# Mutating a nanobody against S-adenosylmethionine decarboxylase

The target is S-adenosylmethionine decarboxylase from Flavobacteriaceae, an enzyme of polyamine synthesis. The sequence used here may be just one domain of it.

Target sequence: MKKNNEKYIALKAEMFHFDTWLSTTNTDQLKHELETLLIDSGFNIVNFIEHNFPIKGYTAVWLLAESHLAIHTFPDQEKTYLQISSCNENKLAVLKQKIKIT

Starting nanobody, 122 residues: QVQLQESGGGLVQAGGSLRLSCAASGRTSIIFIMGWFRQAPGKEREFVAAVRWLTGDTYNADSVKGRFTISRDNAKNTVSLQMNSLKPEDTAVYYCAANTDYSTDKDEIDYWGQGTQVTVSS

Here is the predicted structure of the unmutated complex.
């Protein structure tokens, strides 16, 4: 095995966060639209985990190359909590803008 | 793949109110935004109002701000347009519209309803 003479470059660890409430609990729509928004914002989706809690609602997590996006539905209140963290501030800013369309 | 059915049109006196409904059926999970356009005789179809499905955010054309309110019912896959303080210039065929992206450009709309007539008399 041949080792390069490259020096190790220490990177500064920084994380950027965004959270908001969405006003739909439709799981098919949430999955489809949020996945589209992640891809359109330049995120790489690495994995996806989901679970339906018969009484409490639906939880899903997209594992991204640089962090994650998670949702939790609250069907009784007809709202969904969304949170995302990422070390990529530019991609997060694009996603935030697409979600906050005014 | 998506079908839109309007209801609630009719004749109303100026200053009156009317409520339109549009029900979506079929592959409704692909819809990002739903709303209303209208077309008066001899004019181009123009944007009236829309609601984004994910956030519930609403958008109104300047000509109807303060008078028209769009709302949605996720359980029934419907949007409604409450039209208050109606004027004769609001007379038009009103079309339900649905799109699979966020555009409200009439030339980029993926799905149209058949239209419902609204007539506002003096």
């Amino acid at each position: 095995m041949k080792k390069n003479n490259e020096k190790y470059i220490a990177l500064k660890a920084e994380m950027f966060h965004f959270d908001t409430w969405l006003s739909t609990t439709n799981t098919d729509q949430l999955k489809h639209e949020l996945e589209t928004l992640l891809i359109d914002s330049g995120f790489n989706i690495v994995n996806f985990i989901e679970h339906n809690f018969p009484i409490k609602g639906y939880t899903a997590v997209w594992l991204l190359a640089e962090s994650h996006l998670a949702i939790h539905t609250f069907p009784d209140q007809e709202k969904t909590y969304l949170q995302i963290s990422s070390c990529n501030e530019n991609k997060l800013a694009v996603l935030k803008q697409k979600i906050k369309i005014t | 793949q998506v079908q839109l059915q309007e209801s609630g049109g009719g004749l109303v006196q100026a200053g009156g109110s009317l409520r339109l409904s549009c029900a979506a059926s079929g592959r409704t999970s692909i819809i990002f935004i739903m709303g209303w356009f209208r077309q008066a005789p001899g004019k181009e179809r123009e944007f009236v109002a829309a609601v984004r499905w994910l956030t519930g955010d609403t958008y109104n054309a300047d000509s109807v701000k303060g008078r028209f309110t769009i709302s949605r019912d996720n359980a029934k896959n419907t949007v409604s347009l409450q039209m208050n303080s109606l004027k004769p210039e609001d007379t038009a065929v009103y079309y339900c519209a649905a799109n699979t992206d966020y555009s409200t450009d009439k030339d980029e709309i993926d799905y149209w309803g058949q239209g419902t007539q609204v007539t506002v008399s003096s």

The site spans a target helix from Asp28 to Asp40, the nearby Leu22, Ser23 and Thr24, and the chain's end, Lys98 to Thr102. The starting nanobody meets it with all three binding loops, CDR1 to CDR3, and a little framework. Numbering runs sequentially along each chain, and residues below are the nanobody's unless marked as the target's.

Every structure here is predicted, and every change in binding is computed rather than measured. Each variant is built on the best design so far, called the baseline, and compared with it.

## F32H/G56A

What does F32H/G56A do? It gives a poorer predicted binder, with no reliable placement on the target. Phe32 had rested against target His32, Glu33 and Thr36, while the Gly56 backbone hydrogen-bonded to target Ser23. A polar histidine may suit that helix less well, though alanine could also be responsible.

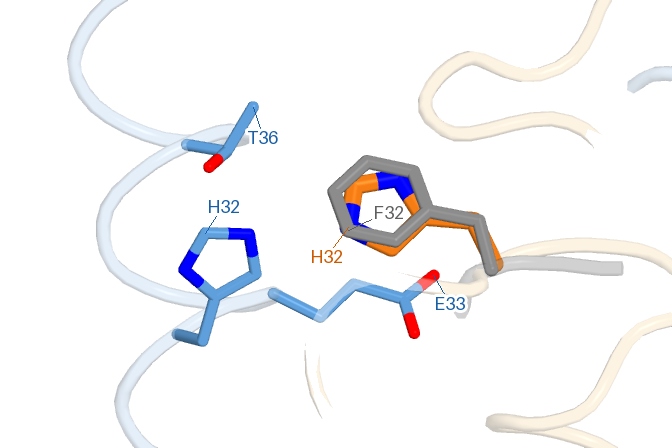
F32H beside target His32, Glu33 and Thr36, with the old side chain gray, the new one orange and target residues blue. Dashes in these pictures mark polar contacts in a single prediction; some don't hold up in repeat predictions, and the text doesn't count them.

## R52L/Y59Q

How does R52L/Y59Q fare? The modelled interaction gets much weaker, and the binding geometry becomes uncertain. Arg52 had formed a salt bridge with target Glu33 and hydrogen bonds to the backbone of target Lys98 and Ile99. Leucine's side chain can do neither. Tyr59 only grazed the target, so losing arginine seems the likelier cause.

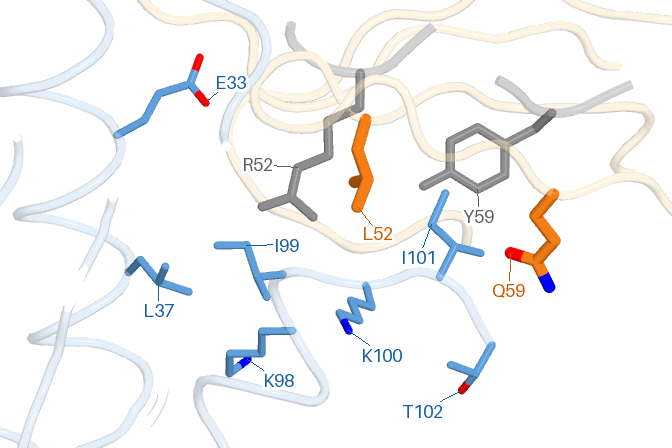
R52L/Y59Q with target Glu33, Leu37 and Lys98 through Thr102.

## S29H/W53T

What about S29H/W53T? It is superior by the score and becomes the baseline. In CDR1, Ser29 had touched only target Asp28, whereas histidine also reaches target Gln29 and His32. In CDR2, Thr53 keeps tryptophan's hydrogen bond to target Gln29 with much less bulk.

Elsewhere, Ile33 and Arg52 pick up target Ile101, while some contacts go, including Ile31's backbone bond to target Gln29. Broader coverage of the helix may explain the gain, but neither mutation is tested alone.

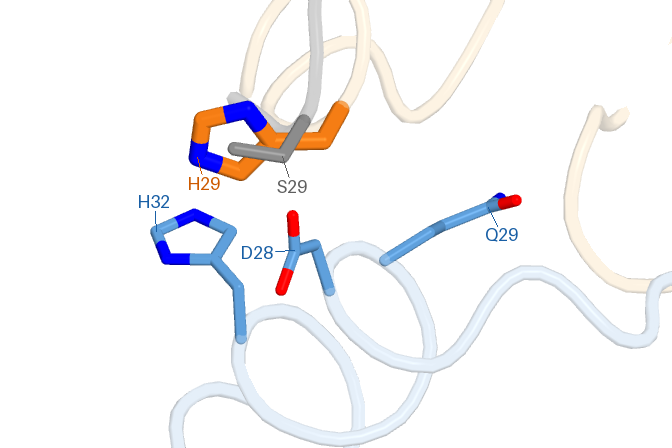
S29H with target Asp28, Gln29 and His32.

## G56W/D110K

Does G56W/D110K change things? The modelled interaction gets stronger, and both mutations join the baseline. Trp56 lies against target Ser23, replacing glycine's backbone hydrogen bond with packing. Leu54 gains a backbone bond to target Thr24 and contact with target Leu34, and Tyr102 regains its starting hydrogen bond to target Glu33. Arg52's salt bridge is among the losses.

Position 110 makes no lasting target contact before or after, although its charge reversal could still contribute.

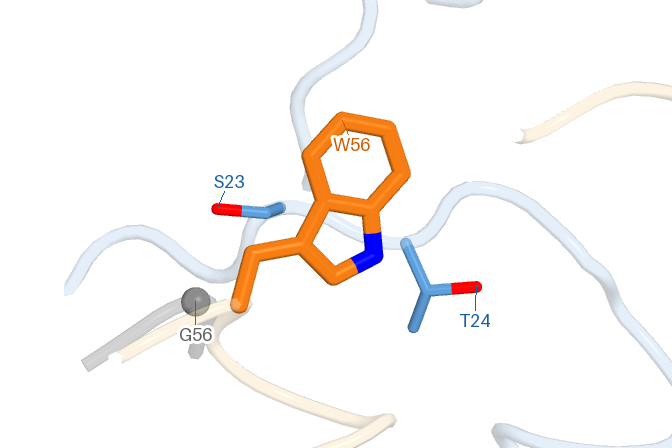
G56W with target Ser23 and Thr24.

## T53S/Y102F

Where does T53S/Y102F land? It is inferior by the score. Ser53 still touches target Gln29, and Phe102, in CDR3, still meets target Leu37 and Ile101. Without the tyrosine hydroxyl, however, position 102 loses its hydrogen bond and packing with target Glu33. That may be the cost, even though Arg52's salt bridge returns.

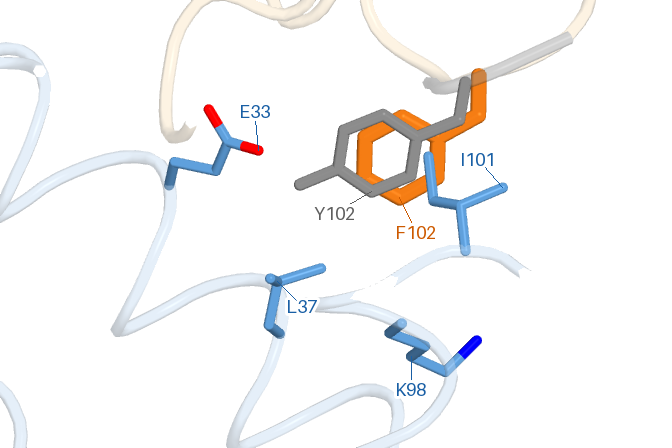
Y102F with target Glu33, Leu37, Lys98 and Ile101.

## W56Y/Y102R

What follows from W56Y/Y102R? The variant is a far poorer predicted binder, and it docks differently. Tyr56 merely brushes target Thr102, and Arg102 hardly reaches target His32. A flexible, charged arginine is plausibly a poor substitute for a ring lying against the target's hydrophobic Leu37 and Ile101.

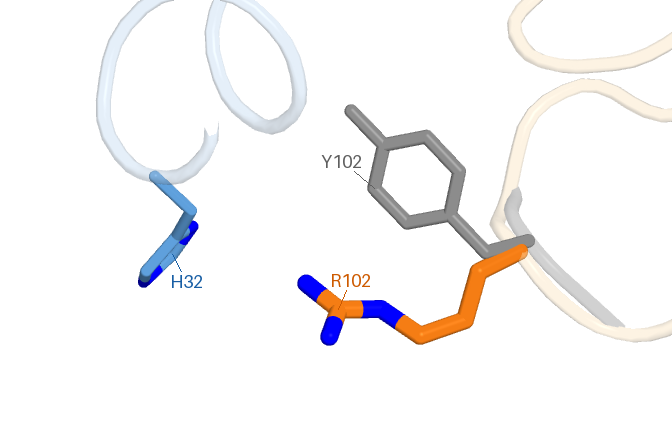
Y102R near target His32, with the old binder laid onto the new pose.

## R52H/Y102F

How does R52H/Y102F compare? It is far inferior by the score, and no convincing complex emerges. Histidine is probably too short to reproduce Arg52's bonds to the backbone of target Lys98 and Ile99. Phenylalanine again removes the hydroxyl that bonded to target Glu33.

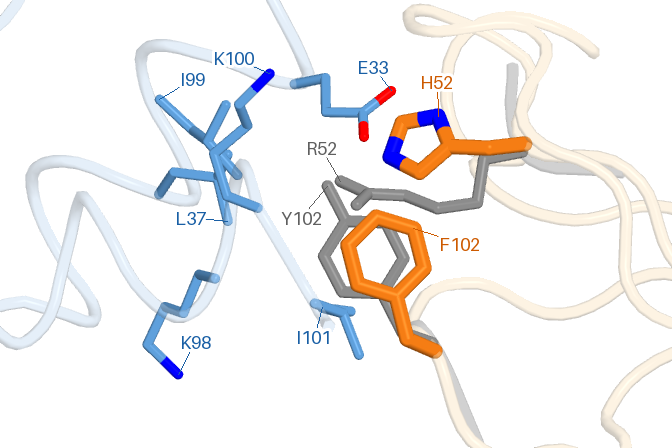
R52H/Y102F laid onto the earlier pose, with target Glu33, Leu37 and Lys98 through Ile101.

## I31L/L54A

What happens with I31L/L54A? The modelled interaction weakens sharply, leaving the nanobody's position unresolved. Ile31 was marginal, but Leu54 sat among target Leu22, Glu33 and Leu34, with its backbone bonded to that of target Ser23 and Thr24. Alanine's single methyl group would probably leave this partly hydrophobic niche underfilled.

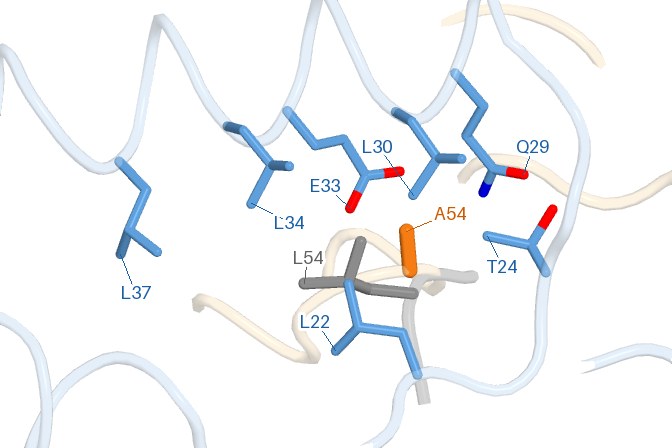
L54A with target residues including Leu22, Thr24, Glu33 and Leu34.

## F32Y/L54F

And F32Y/L54F? This is a much poorer predicted binder, with no dependable pose. Tyrosine adds a hydroxyl where Phe32 met the target helix, and phenylalanine puts a rigid ring in place of Leu54's branched chain. Either could crowd the interface.

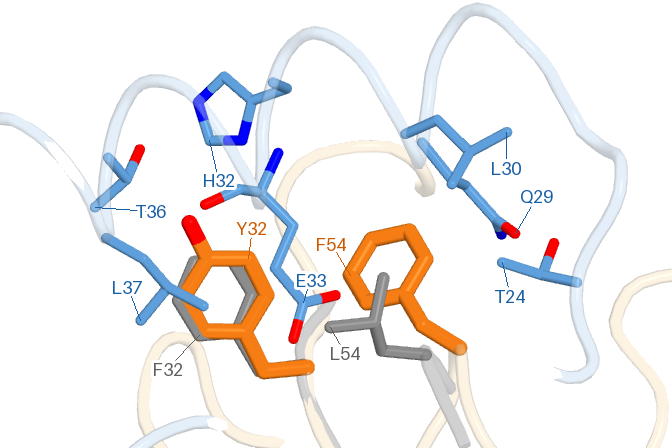
F32Y/L54F laid onto the earlier pose, with target residues including Leu30, His32, Glu33 and Thr36.

## R52L/T55P

What is the effect of R52L/T55P? The modelled interaction gets far weaker, and the complex cannot be placed with confidence. Leucine removes Arg52's side-chain hydrogen-bond donors. Proline restricts the backbone just where Thr55 bonded to target Ser23, so both mutations may disturb CDR2's fit.

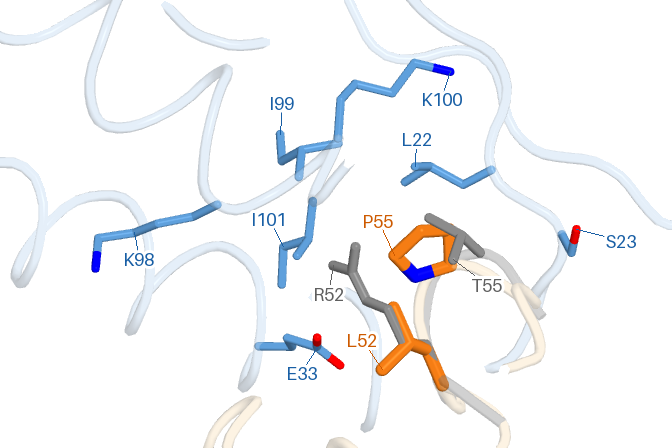
R52L/T55P laid onto the earlier pose, with target residues including Ser23, Glu33, Lys98 and Ile99.

## T53R/L54F

How does T53R/L54F turn out? By the score it is far inferior, and its orientation is unclear. Compact Thr53 had rested on target Gln29, next to Leu54 in its niche. Enlarging both neighbors may overfill the space, although position 53 held a bulky tryptophan at the start.

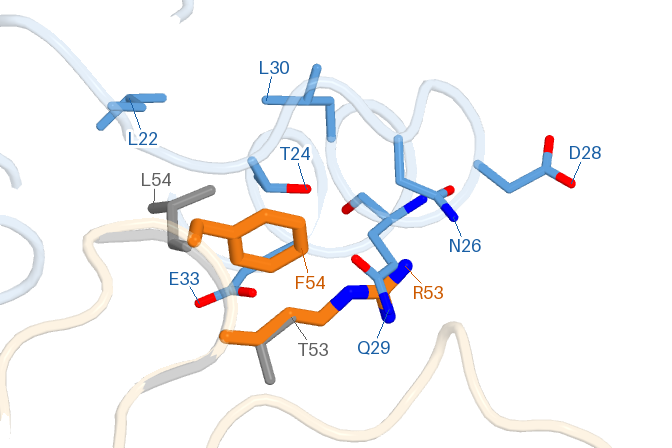
T53R/L54F laid onto the earlier pose, with target residues including Leu22, Thr24, Gln29 and Glu33.

## T55N/Y102M

What does T55N/Y102M bring? It makes a far poorer predicted binder, without a trustworthy structure. Methionine is hydrophobic, but lacks both Tyr102's flat ring and its hydroxyl for target Glu33. Asparagine might also shift the backbone that Thr55 presented to target Ser23.

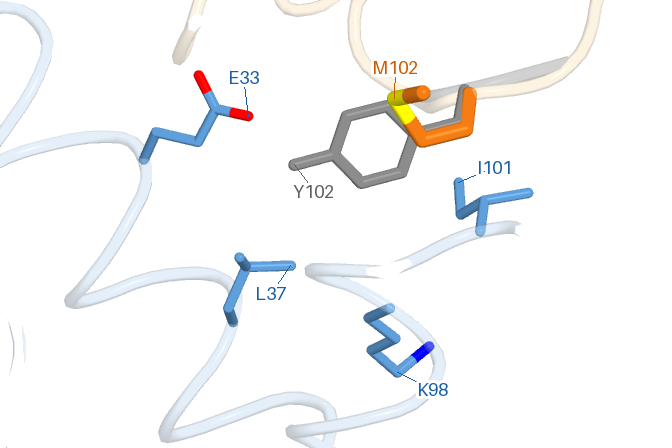
Y102M laid onto the earlier pose, with target Glu33, Leu37, Lys98 and Ile101.

## I31R/T55N

How about I31R/T55N? The modelled interaction becomes much weaker, with no settled pose. Ile31 only skimmed target Glu33, and Thr55 bonded to target Ser23 through its backbone, which asparagine also has. These contacts do not explain so large a drop.

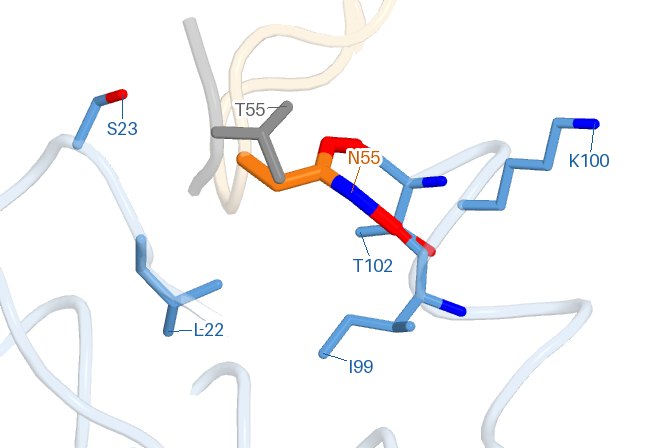
T55N with target Leu22, Ser23, Ile99, Lys100 and Thr102.

## L54F/Y59H

Where does L54F/Y59H stand? It is far inferior by the score, and its placement is doubtful. Tyr59 had only a glancing contact with target Ile101, whereas Leu54 engaged the target through both side chain and backbone. Suspicion falls on phenylalanine, though histidine may share the blame.

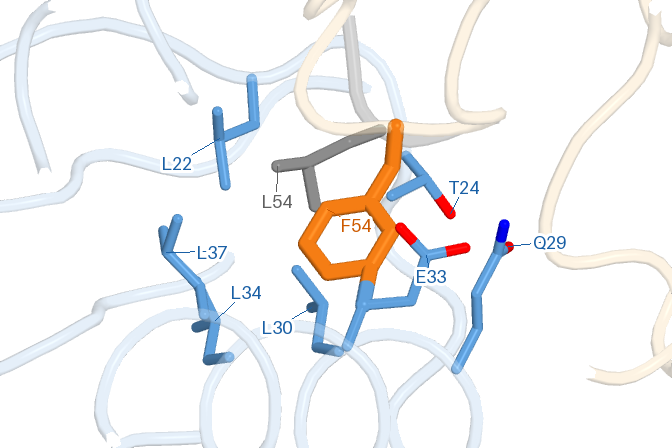
L54F with target residues including Leu22, Leu30, Glu33 and Leu34.

## W56F/Y102D

What comes of W56F/Y102D? The result is a much poorer predicted binder that sits differently on the target. Position 56 leaves target Ser23 for target Ile101 and Thr102, and Asp102 finds no consistent partner. Aspartate gives up the ring's packing and may be repelled by target Glu33 and Asp40.

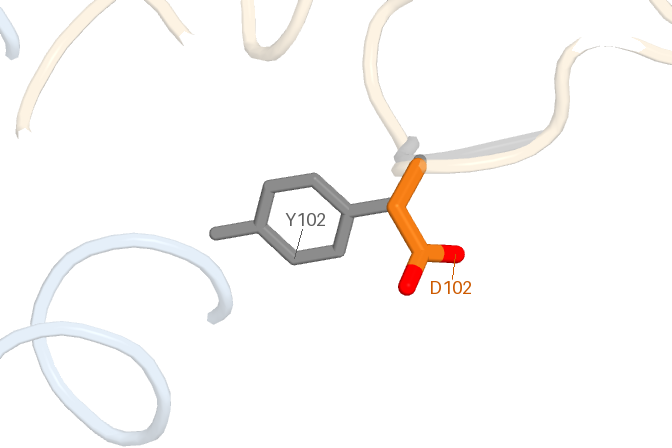
Y102D, with the old binder laid onto the new pose and no target residue close enough to draw.

## T28Y/I30S

How does T28Y/I30S perform? The modelled interaction gets far weaker. Thr28 had grazed target Gln29, and tyrosine finds no steady contact there. Ile30 had packed against target His32, which the smaller serine scarcely reaches, and Tyr102 also stops packing against target Glu33. Isoleucine's bulk may help seat CDR1 on the helix.

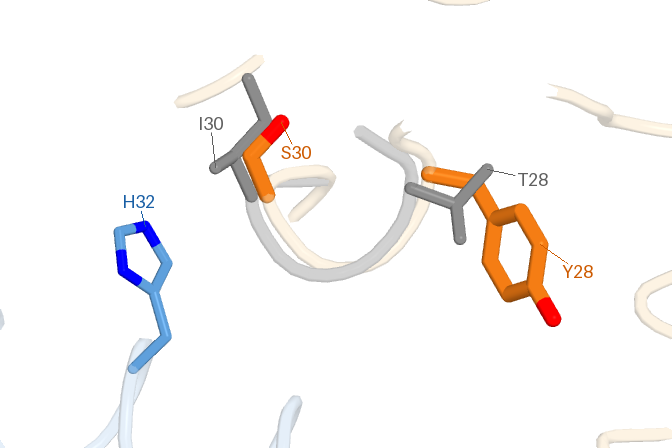
T28Y/I30S with target His32.

## L54F/Y102F

What does L54F/Y102F yield? It is far inferior by the score, with no reliable pose. It alters Leu54's fit beside target Leu22 and removes Tyr102's bond to target Glu33. Every variant carrying L54F has fared this badly, which suggests a shape mismatch, although each has a second mutation.

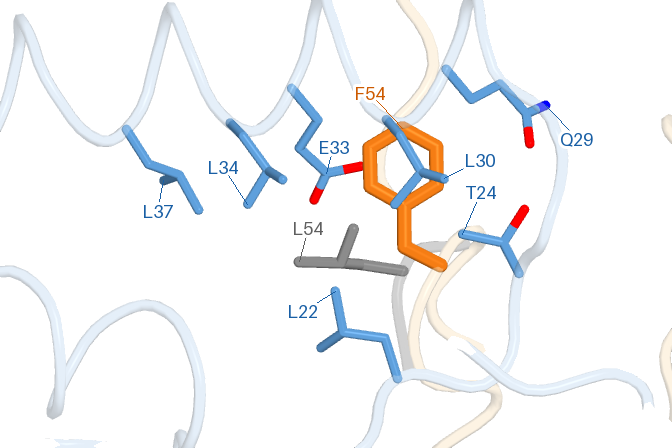
L54F laid onto the earlier pose, with target residues including Leu22, Thr24, Glu33 and Leu34.

## H29G/T53Q

What happens under H29G/T53Q? The variant is a poorer predicted binder. Gln53 maintains contact with target Gln29, and Ile31 regains its backbone bond to that residue. Glycine, however, makes only faint contact with target Asp28, Gln29 and His32, so losing the histidine ring that covered them is the likelier cost.

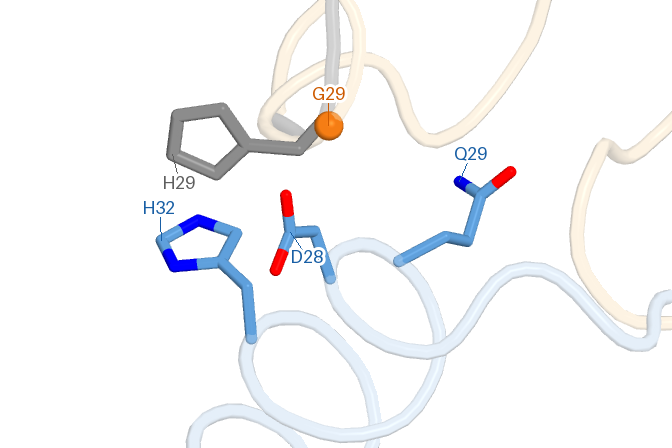
H29G with target Asp28, Gln29 and His32.

## H29F/Y59I

How does H29F/Y59I fare? The modelled interaction gets much stronger, making this the new baseline. Phe29 covers the same target Asp28, Gln29 and His32 with a less polar ring. Ile59 packs against target Ile101 and Thr102, where tyrosine had only brushed the former.

Arg52 recovers its salt bridge to target Glu33, while Tyr102 moves its hydrogen bond from there to target Asp40, so each acid has a partner. Leu54 loses its contacts with target Thr24 and Leu34. Better hydrophobic packing and the rearranged polar bonds may both contribute, and the two mutations' shares cannot be separated.

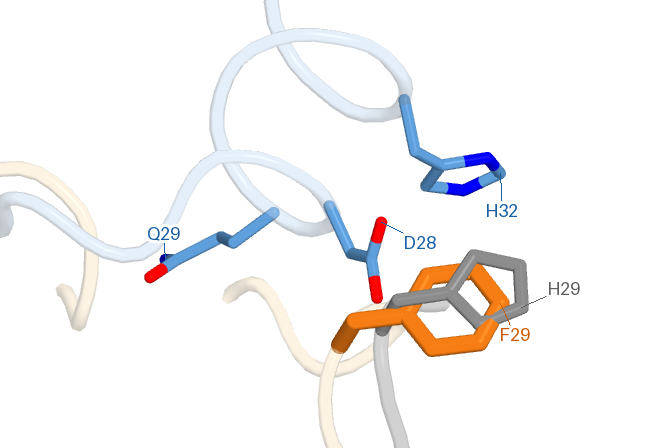
H29F with target Asp28, Gln29 and His32.

## S29F/W53T/G56W/Y59I/D110K

The best design overall carries these five mutations. It is a far better predicted binder than the starting nanobody, and its interface is modelled with confidence.

Final sequence: QVQLQESGGGLVQAGGSLRLSCAASGRTFIIFIMGWFRQAPGKEREFVAAVRTLTWDTINADSVKGRFTISRDNAKNTVSLQMNSLKPEDTAVYYCAANTDYSTDKDEIKYWGQGTQVTVSS

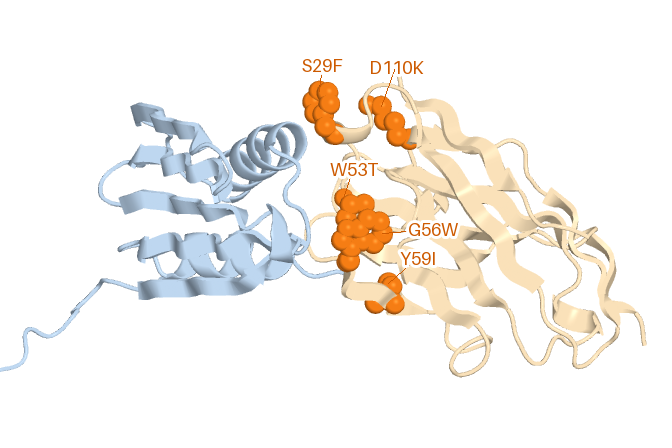
The whole final complex, target pale blue and binder pale orange, with side chains that differ from the start as orange spheres.

## What this target wants from a binder

The predictions favor keeping three central residues. Arg52 offers a long, positive side chain that links target Glu33 to the backbone of target Lys98 and Ile99. Leu54 fits a medium-sized hydrophobic group beside target Leu22, while its backbone and Thr55's bond to target Ser23. Tyr102 supplies a ring for target Leu37 and a hydroxyl for a nearby acid.

Around them, the predictions favor hydrophobic packing: Phe29, Ile30 and Phe32 along the target helix, Trp56 against target Ser23, and Ile59 against the target's tail. Small, polar Thr53 suits target Gln29, while Lys110 has no demonstrated role.

Because mutations came in pairs, the cautions are inferences. The predictions argue against replacing Arg52, Thr55 or Tyr102, making position 54 tiny or aromatic, and trimming the side chains at positions 29 and 30.